# A minibinder interface on a bacterial ethylene/succinate-forming enzyme

A phenylalanine near the target's C-terminus stands out in this site, because every helix of the starting binder touches it. The target is a bacterial 2-oxoglutarate-dependent ethylene/succinate-forming enzyme, and the binder is a 70-residue, three-helix minibinder. All structures and binding outcomes here come from computation rather than experiment.

Target sequence: MPISDRHDPVPAADPYRWAAARLQGGRLAFDRPDGFARALADGFFFVQAPAGLSLDPGDAFARGFYRPRAQGATADPYCGYAGWTEDRLAPREGYFLRKADQVEQFFLESRFWERVFPPALTGQAAAMRGFALDILRAVLAGIDLPPDLWERATGGCLSGRGVYHLTFNHFRPRIRARGLNIHKDSGWVTVLRSIEPGLEVLRDGVWLPITPRPGWFIVNFGCAIEILTRDTATPVAAVAHRVVEQRPRADGGPDRFSYALFVDSSLDAAVSDGLYRYDPAAGLVLATRFEDFLDRILHDTYEEDTHGLYEM

Starting binder sequence: MDFFAALSPEEYEEFERDFKKDARKEYKKLDKEFKEAGITDKEEKRAAFKARLRPLLADSMREFRRKQAQ

Computed backbone of the complex, before any changes:
């Protein structure tokens, strides 16, 4: 099965040959000498999926989470998973219908996986998280960031104290809109499962496709690691990307889906005190302090002497 | 903190404006609770308000991350 990992098996339709790596011994192994630096500068590349990792649970969930159950299911919010809303879980968790593009989304932080996901999917999600963290460790090692700085630099995510989401997107082909609007990811690393083409990456002012390959994940980076690495010899790019408008399939095939594991810094101020930049001469330099934002908001909103000024 | 790195200046201003709206709602709840309890210490109220802002910020950051997709 895994013949696609030998020679960057980019389909002839992709005009740019994206880097491809295997995770071996805590390192990203590339077929080409410049592969590591190229992958980080591109901000998107392929990594071979771990042997024995089944994607069937995630694929099945992606195809079904939005679908209604049989008649009489309206009183059961678990039917078709669309009933797992933020009212049931927590603010900003669960099922969401996006207005700006074709996506309806299931957005679930790891603290809810066992409660909500079928057990096989929880197992897959945990394996994808472990894989994403191993990729992040391999990047940090490859840019020679001292290991004793990793925990603070990444806001606690490498020790299990980060925020980890498995997010499912169903693309509604009957909505006339972009498939997924242009954006950059905010955190550290994203491990993407998709089957169908449609993902495009902005590279040097040009939208280039990156086409999924069987046996490989598409992996990309977020703004946090871009800022951390900006002054290093091998900066990591957070690159804008989008999904093109999806159309109804004439052959009756399934709608496009994707799902991804996102790795983000802790939201606990005791664990993540701000955003860091790594300077090889000075070490970690704090660029943004979380408490400074809160102090500014507190100043702007709390003032007994100015109570009347805020009544307007 | 990776959250603020992802925002353009315009997005940051919108986020801050929306967050202040939620903060003011939370202040009204706190102020009512302190009045009902007879607590008038300004520094105690200020510290309590800041403590309530932390979970509100976490919720706002989750919303931004939810909007991230692909």
């Amino acid at each position: 099965m895994p013949i696609s990992d030998r020679h960057d098996p980019v389909p002839a339709a992709d005009p740019y040959r994206w880097a491809a790596a295997r995770l071996q011994g805590g390192r990203l192994a590339f077929d080409r000498p410049d592969g590591f630096a190229r992958a980080l500068a591109d901000g998107f590349f392929f990594v071979q999926a771990p042997a024995g990792l089944s994607l069937d649970p995630g694929d099945a969930f992606a195809r079904g989470f939005y679908r209604p159950r049989a008649q009489g299911a309206t009183a059961d919010p678990y039917c078709g998973y669309a009933g797992w809303t933020e009212d049931r879980l927590a603010p900003r968790e669960g099922y969401f219908l996006r207005k700006a593009d074709q996506v309806e989304q299931f957005f679930l932080e790891s603290r809810f996986w066992e409660r909500v996901f079928p057990p096989a999917l929880t197992g897959q999600a945990a394996a994808m998280r472990g894989f994403a963290l191993d990729i992040l460790r391999a990047v940090l090692a490859g840019i020679d960031l001292p290991p004793d700085l990793w925990e603070r630099a990444t806001g606690g995510c490498l020790s299990g104290r980060g925020v980890y989401h498995l997010t499912f997107n169903h693309f509604r082909p009957r909505i006339r809109a972009r498939g997924l609007n242009i954006h950059k990811d905010s955190g550290w690393v994203t491990v993407l499962r998709s089957i169908e083409p449609g993902l495009e990456v902005l590279r040097d002012g040009v939208w280039l496709p990156i086409t999924p390959r069987p046996g490989w994940f598409i992996v990309n980076f977020g703004c946090a690691i871009e800022i951390l690495t900006r002054d290093t010899a091998t900066p990591v790019a957070a690159v804008a990307h989008r999904v093109v408008e999806q159309r109804p399939r004439a052959d009756g095939g399934p709608d496009r889906f994707s799902y991804a594991l996102f790795v983000d810094s802790s939201l606990d101020a005791a664990v993540s005190d701000g955003l860091y930049r790594y300077d090889p001469a000075a070490g970690l330099v704090l660029a943004t302090r979380f408490e400074d934002f809160l102090d500014r908001i507190l100043h702007d909103t709390y003032e007994e002497d100015t109570h009347g000024l805020y009544e307007m | 903190m990776d959250f603020f790195a992802a925002l353009s200046p315009e997005e940051y201003e919108e986020f801050e404006r929306d967050f202040k709206k939620d903060a003011r709602k939370e202040y009204k709840k706190l102020d009512k609770e302190f009045k009902e309890a007879g607590i008038t210490d300004k520094e105690e109220k200020r510290a309590a308000f800041k403590a309530r802002l932390r979970p509100l910020l976490a919720d706002s950051m989750r919303e931004f991350r939810r909007k991230q997709a692909q």

That phenylalanine, target Phe293, forms a hydrophobic helical face with Phe290, Leu294, Ile297 and Leu298. The binder's third helix runs from this face past target Arg92 and Phe107, and its tail ends in a pocket lined by target Leu192, Leu199 and His241. Each candidate is built from, and compared with, the best design so far, called the parent sequence.

## The polar flanks and the helical face

E63D has no appreciable effect on predicted binding. Binder Glu63, in helix 3, lies against target Arg92 and forms a salt bridge with it. Aspartate preserves both interactions, which suggests that this charge pair tolerates a shorter side chain. The parent sequence keeps Glu63.

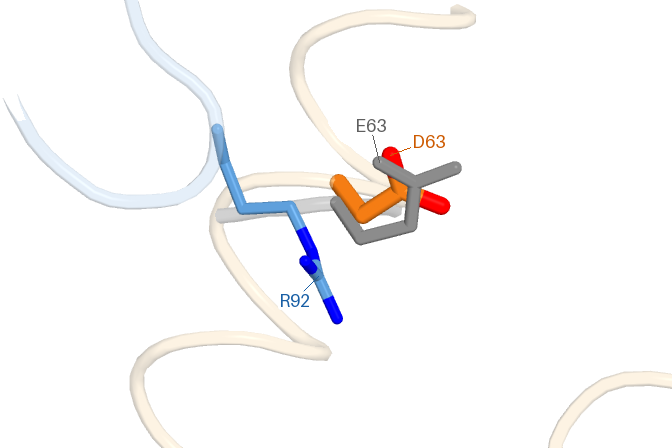
E63D is shown beside target Arg92, with the old side chain in gray, the new one in orange and the target residue in blue. Throughout, dashed lines are the polar contacts of just the one model drawn; the description keeps to bonds found in a majority of the models.

The next candidate carries A58L in helix 3, and the predicted outcome is a decline in binding. Binder Ala58 rests against target Leu267, whereas the leucine variant cannot be placed with confidence. The larger side chain may be crowded, but no reliable contacts are available to confirm this. Alanine stays.

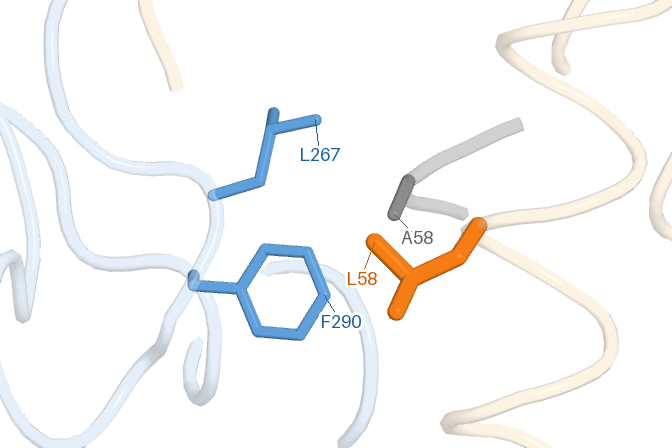
A58L is shown with target Leu267 and Phe290.

For the R24K variant, the predicted strength of binding grows. Binder Arg24, in helix 2, touches target Thr301. Lysine keeps that contact and adds a salt bridge to target Glu304. The new charge pair may explain the gain, although the distant binder Gln70 also acquires hydrogen bonds to target Asp185, Asn220 and Arg256. R24K enters the parent sequence.

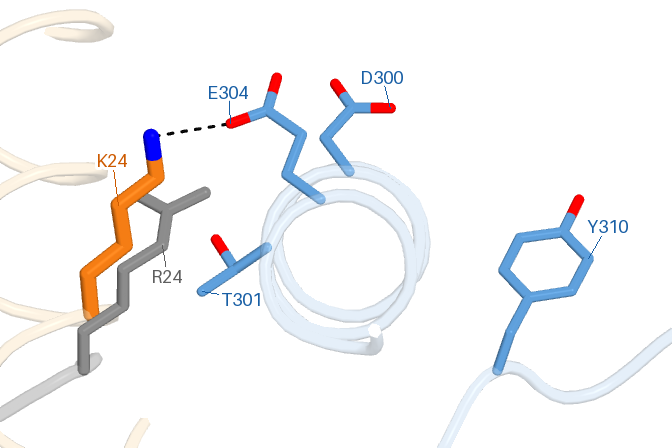
R24K is shown with target Asp300, Thr301, Glu304 and Tyr310.

Following L57F and F64L, both in helix 3, the complex shows greatly improved binding in the model. In the parent sequence, Leu57 contacts target Phe293 and Leu294, and the larger phenylalanine also reaches Phe290, plausibly filling out an aromatic cluster. Binder Phe64 lies against target Ser186, which Leu64 only grazes. In helix 1, binder Phe3 settles onto target Ser186, Cys223 and Ile227 as binder Ala5 and Ala6 give up contacts there. This candidate alone cannot separate the two mutations, and both are carried forward.

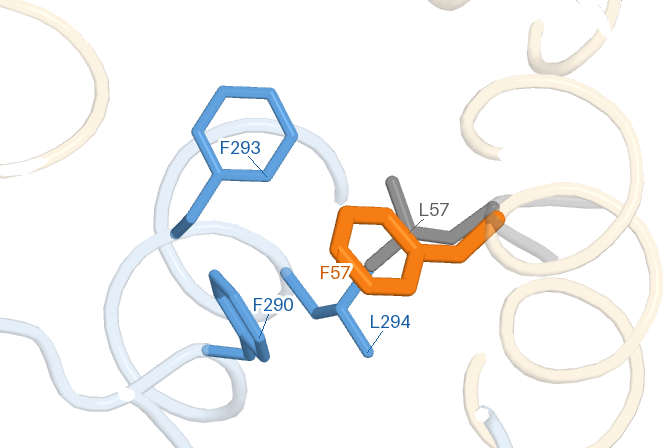
L57F is shown with target Phe290, Phe293 and Leu294.

## The tail pocket and the edge of the helical face

With Q70K at its C-terminus, the binder is predicted to hold the target about as tightly as the parent sequence does. Binder Gln70 hydrogen-bonds to target Asp185 and His241 and touches Leu192 and Leu199. Lysine keeps the leucine contacts, forms a salt bridge with Asp185 and hydrogen-bonds to Asn220. The cost of burying a charge may offset the new pairing. Gln70 is retained.

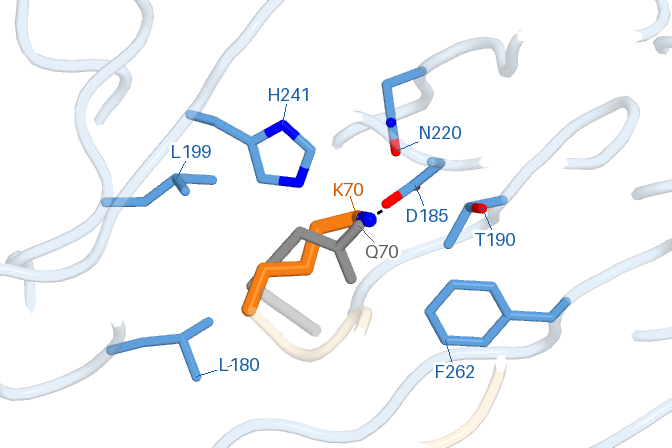
Q70K is shown among target residues including Asp185, Leu199, Asn220 and His241.

For A23H with L53F, the prediction is sharply reduced binding. Binder Ala23, in helix 2, brushes target Ile297 and Thr301, while histidine finds no lasting partner. In helix 3, Leu53 sits against target Leu298, but phenylalanine merely skims Leu294. Binder Phe3 also leaves the patch around target Cys223. The two bulkier residues may disturb how the helices sit together, and neither is kept.

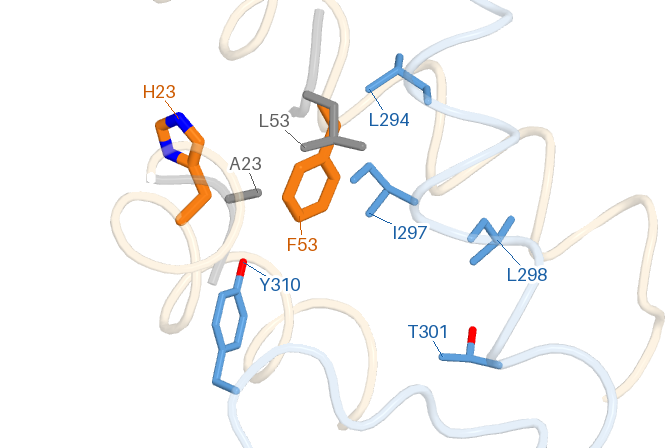
L53F and A23H are shown with target Leu294, Ile297, Leu298, Thr301 and Tyr310.

Q70F is unfavorable for predicted binding. The ring fits against much of the target pocket, including Thr190, Leu192, Leu199 and Phe262, but cannot make glutamine's hydrogen bonds to Asp185 and His241. Added nonpolar contact apparently fails to compensate for leaving those polar groups without their partner. The parent sequence is unchanged.

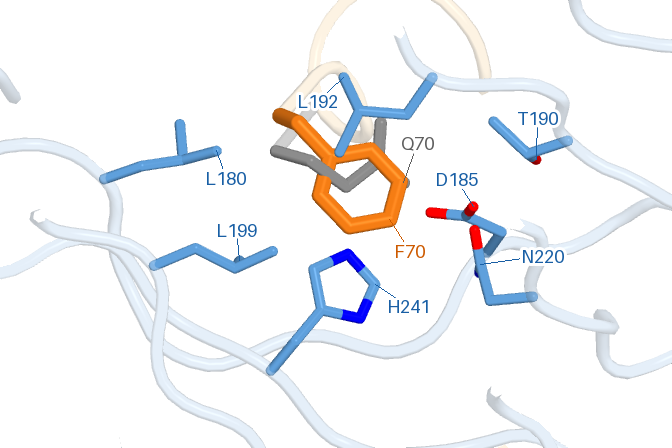
Q70F is shown with target residues including Asp185, Leu192, Leu199 and His241.

## The arginines of binder helix 3

Y12L, E16L, K45D and R62D are introduced together, and the computed outcome is a decline in binding. In helix 2, the leucines remove the hydrogen bond from Tyr12 and the salt bridge from Glu16 to target Arg296, although Leu16 finds target Phe293. Binder position 45 hardly engages target Tyr302 with either residue. Binder Arg62 forms salt bridges with target Glu93 and Glu109, where aspartate instead places like charges close together. Repulsion is a plausible contributor, but its share is not isolated. All four mutations are dropped.

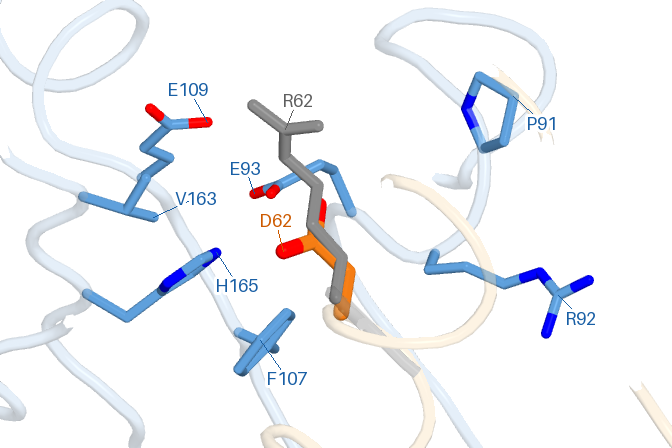
R62D is shown with target residues including Arg92, Glu93 and Glu109.

For the R66G variant, the modelled strength of binding shrinks greatly. Binder Arg66 lies across target Phe96 and Phe107 and hydrogen-bonds to Gln105, despite the nearby positive charge of Arg98. Glycine leaves only glancing contacts, and binder Phe3 loses the Cys223 patch. Both the missing side chain and glycine's tendency to loosen helices may contribute. Arg66 stays.

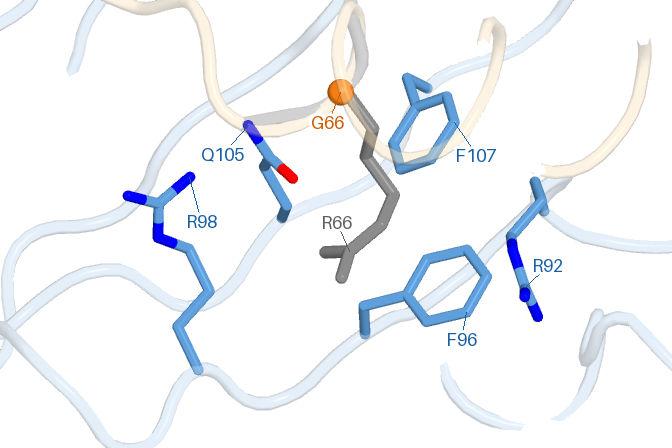
R66G is shown with target Arg92, Phe96, Arg98, Gln105 and Phe107.

Following R65L and Q70L, the complex is predicted to show impaired binding. Binder Arg65 forms a salt bridge with target Asp264 and a hydrogen bond to the Ser265 backbone, while leucine offers only packing against Phe107 and Asp264. Binder Leu70 remains in the pocket without the hydrogen bonds to target Asp185 and His241, and binder Phe3 again leaves its patch. Either loss of polar contacts could matter, and the pair is discarded.

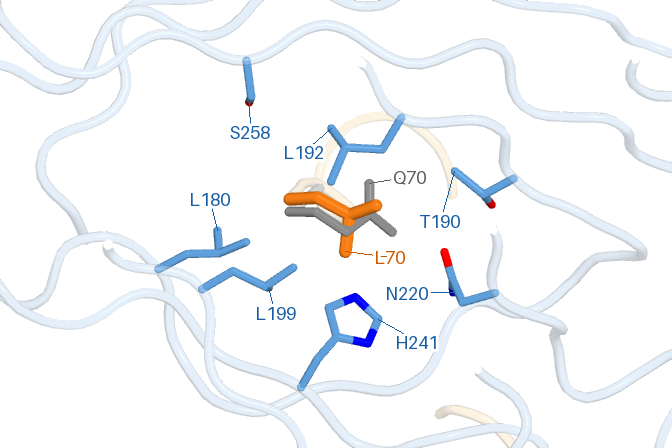
Q70L is shown with target residues including Leu192, Leu199, Asn220 and His241.

The candidate combining D59H and R66M is expected to be a looser binder than the parent sequence. Binder position 59 shifts its contact from target Pro91 to Arg92. Met66 still covers target Phe96 and Phe107 but lacks arginine's side-chain hydrogen bond to Gln105. The decline is smaller than with glycine, consistent with roles for both packing and hydrogen bonding, although D59H clouds the comparison. Neither mutation is adopted.

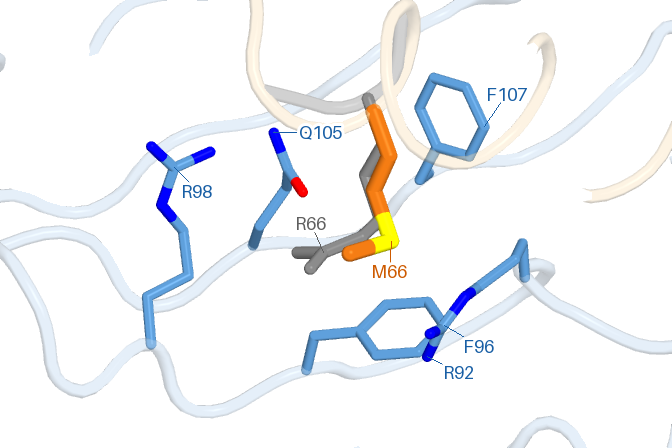
R66M is shown with target Arg92, Phe96, Arg98, Gln105 and Phe107.

## The aromatic cluster around target Phe293

For F19W with D22Y, both in helix 2, the model predicts much weaker binding. Binder Phe19 contacts target Phe293, Leu294 and Ile297, and tryptophan loses Leu294 despite its greater size. Binder Asp22 grazes target Arg92, while tyrosine makes no persistent contact. Binder Phe3 moves from the Cys223 patch to target Gly274 and Arg289, suggesting that the added bulk alters the wider fit. The parent sequence stands.

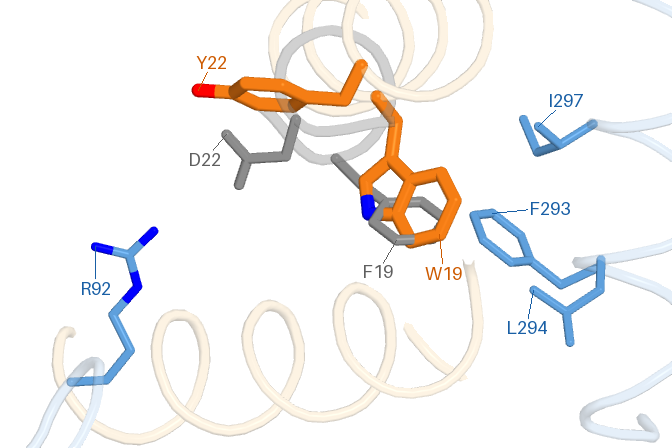
F19W and D22Y are shown with target Arg92, Phe293, Leu294 and Ile297.

F57L is strongly unfavorable for predicted binding. Leucine keeps target Phe293 and Leu294 but no longer reaches Phe290, and binder Phe3 loses target Ser186, Cys223 and Ile227. Because binder Leu64 remains, this reversal isolates position 57 and supports the phenylalanine as the main source of the earlier joint gain. Phe57 is retained.

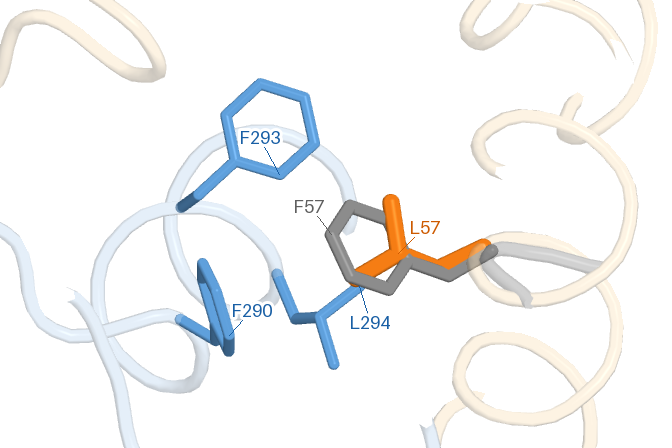
F57L is shown with target Phe290, Phe293 and Leu294.

## The pocket and its neighboring loops

E63H and Q70F are made together, and the predicted result is a decline in binding. Binder His63 trades the salt bridge with target Arg92 for a hydrogen bond. Phe70 again fills the pocket without hydrogen-bonding to target Asp185 or His241. Q70F alone also lowers predicted binding, so the effect of E63H is unresolved. Both are set aside.

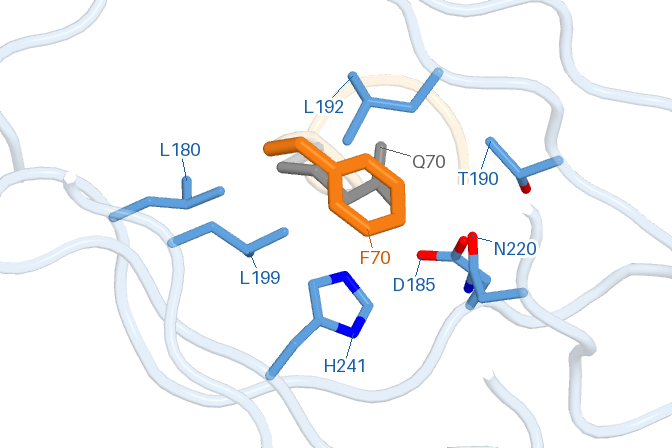
Q70F is shown with target residues including Asp185, Thr190, Asn220 and His241.

For the variant carrying A6S, E11Q, F19M and Q70K, the computed strength of binding grows. In helix 1, Ser6 keeps alanine's contacts with target Lys184 and Cys223, loses Ile227 and adds a hydrogen bond to Glu226. In helix 2, Gln11 retains glutamate's contact with target His183 and its hydrogen bond to the Lys184 backbone. Binder Met19 touches target Phe293 and Ile297 but, like tryptophan, misses Leu294, so that loss alone is unlikely to explain the F19W and D22Y result. Binder Lys70 pairs with target Asp185. Since Q70K alone is neutral, the gain probably involves the other mutations or their combination. All four enter the parent sequence.

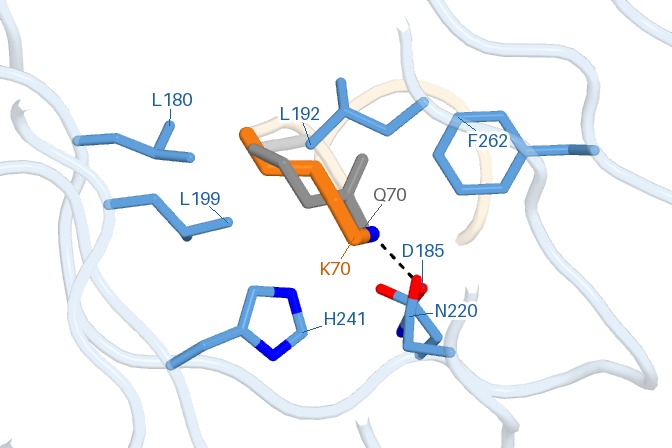
Q70K is shown with target residues including Asp185, Leu192, Leu199 and His241.

Following L7K, in the loop after helix 1, the modelled complex shows impaired binding. Binder Leu7 only brushes target Lys184, Ser186 and Cys223. Lysine engages Ser186 and Cys223 more fully and hydrogen-bonds to the Lys184 backbone, so the local contacts do not explain the decline. Losses elsewhere may contribute, as binder Phe3 parts from target Phe290 and binder Gln68 loses its packing against target Ser186. Leu7 is kept.

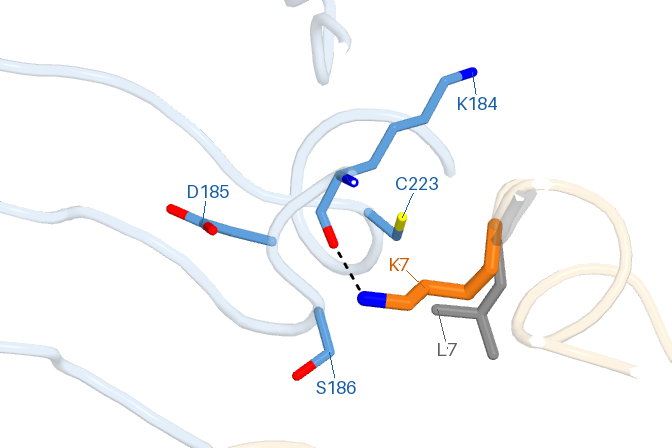
L7K is shown with target Lys184, Asp185, Ser186 and Cys223.

## The whole interface

The best design carries A6S, E11Q, F19M, R24K, L57F, F64L and Q70K. It is predicted to bind far better than the starting binder, and its interface is modelled with confidence. The salt bridge from binder Lys24 to target Glu304 does not appear in this model, so its lasting value is uncertain.

Final binder sequence: MDFFASLSPEQYEEFERDMKKDAKKEYKKLDKEFKEAGITDKEEKRAAFKARLRPLFADSMRELRRKQAK

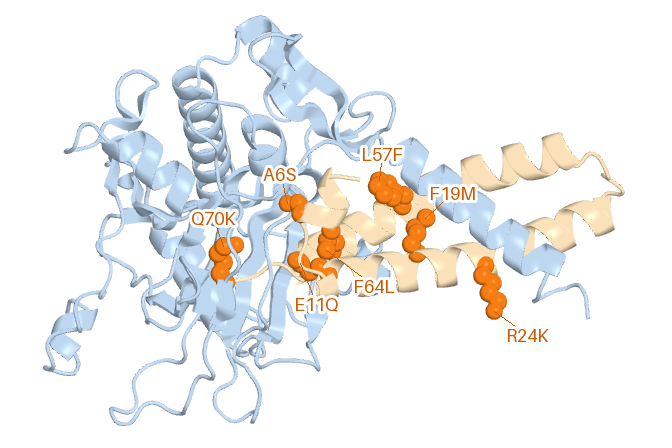
The final complex is shown with the target in pale blue, the binder in pale orange and the side chains that differ from the start as orange spheres.

On the target's helical face, the predictions favor phenylalanine at binder position 57, spanning target Phe290, Phe293 and Leu294. Moderately sized hydrophobic residues at binder positions 19 and 53 accompany it, with a small residue at 58. Binder Phe3 on the target's Cys223 patch appears to mark a good overall fit, although it is never mutated itself.

Around this core, the favored designs match the target's polar groups. Binder Tyr12 and Glu16 meet target Arg296, an acidic residue at 63 meets target Arg92, and arginines at 62 and 65 lie near target Glu109 and Asp264, though most of this evidence comes from combined mutations. Binder Arg66 supplies both a long side chain for target Phe96 and Phe107 and a hydrogen bond to Gln105. At binder position 70, the pocket favors glutamine or lysine, whose polar tips reach target Asp185.

The predictions argue against leucine at binder position 57 or 58, glycine at 66, phenylalanine at 70 and lysine at 7. Less directly, they also disfavor a negative charge at 62, nonpolar replacement of the helix 3 arginines, and added bulk at positions 19 and 22 or 23 and 53.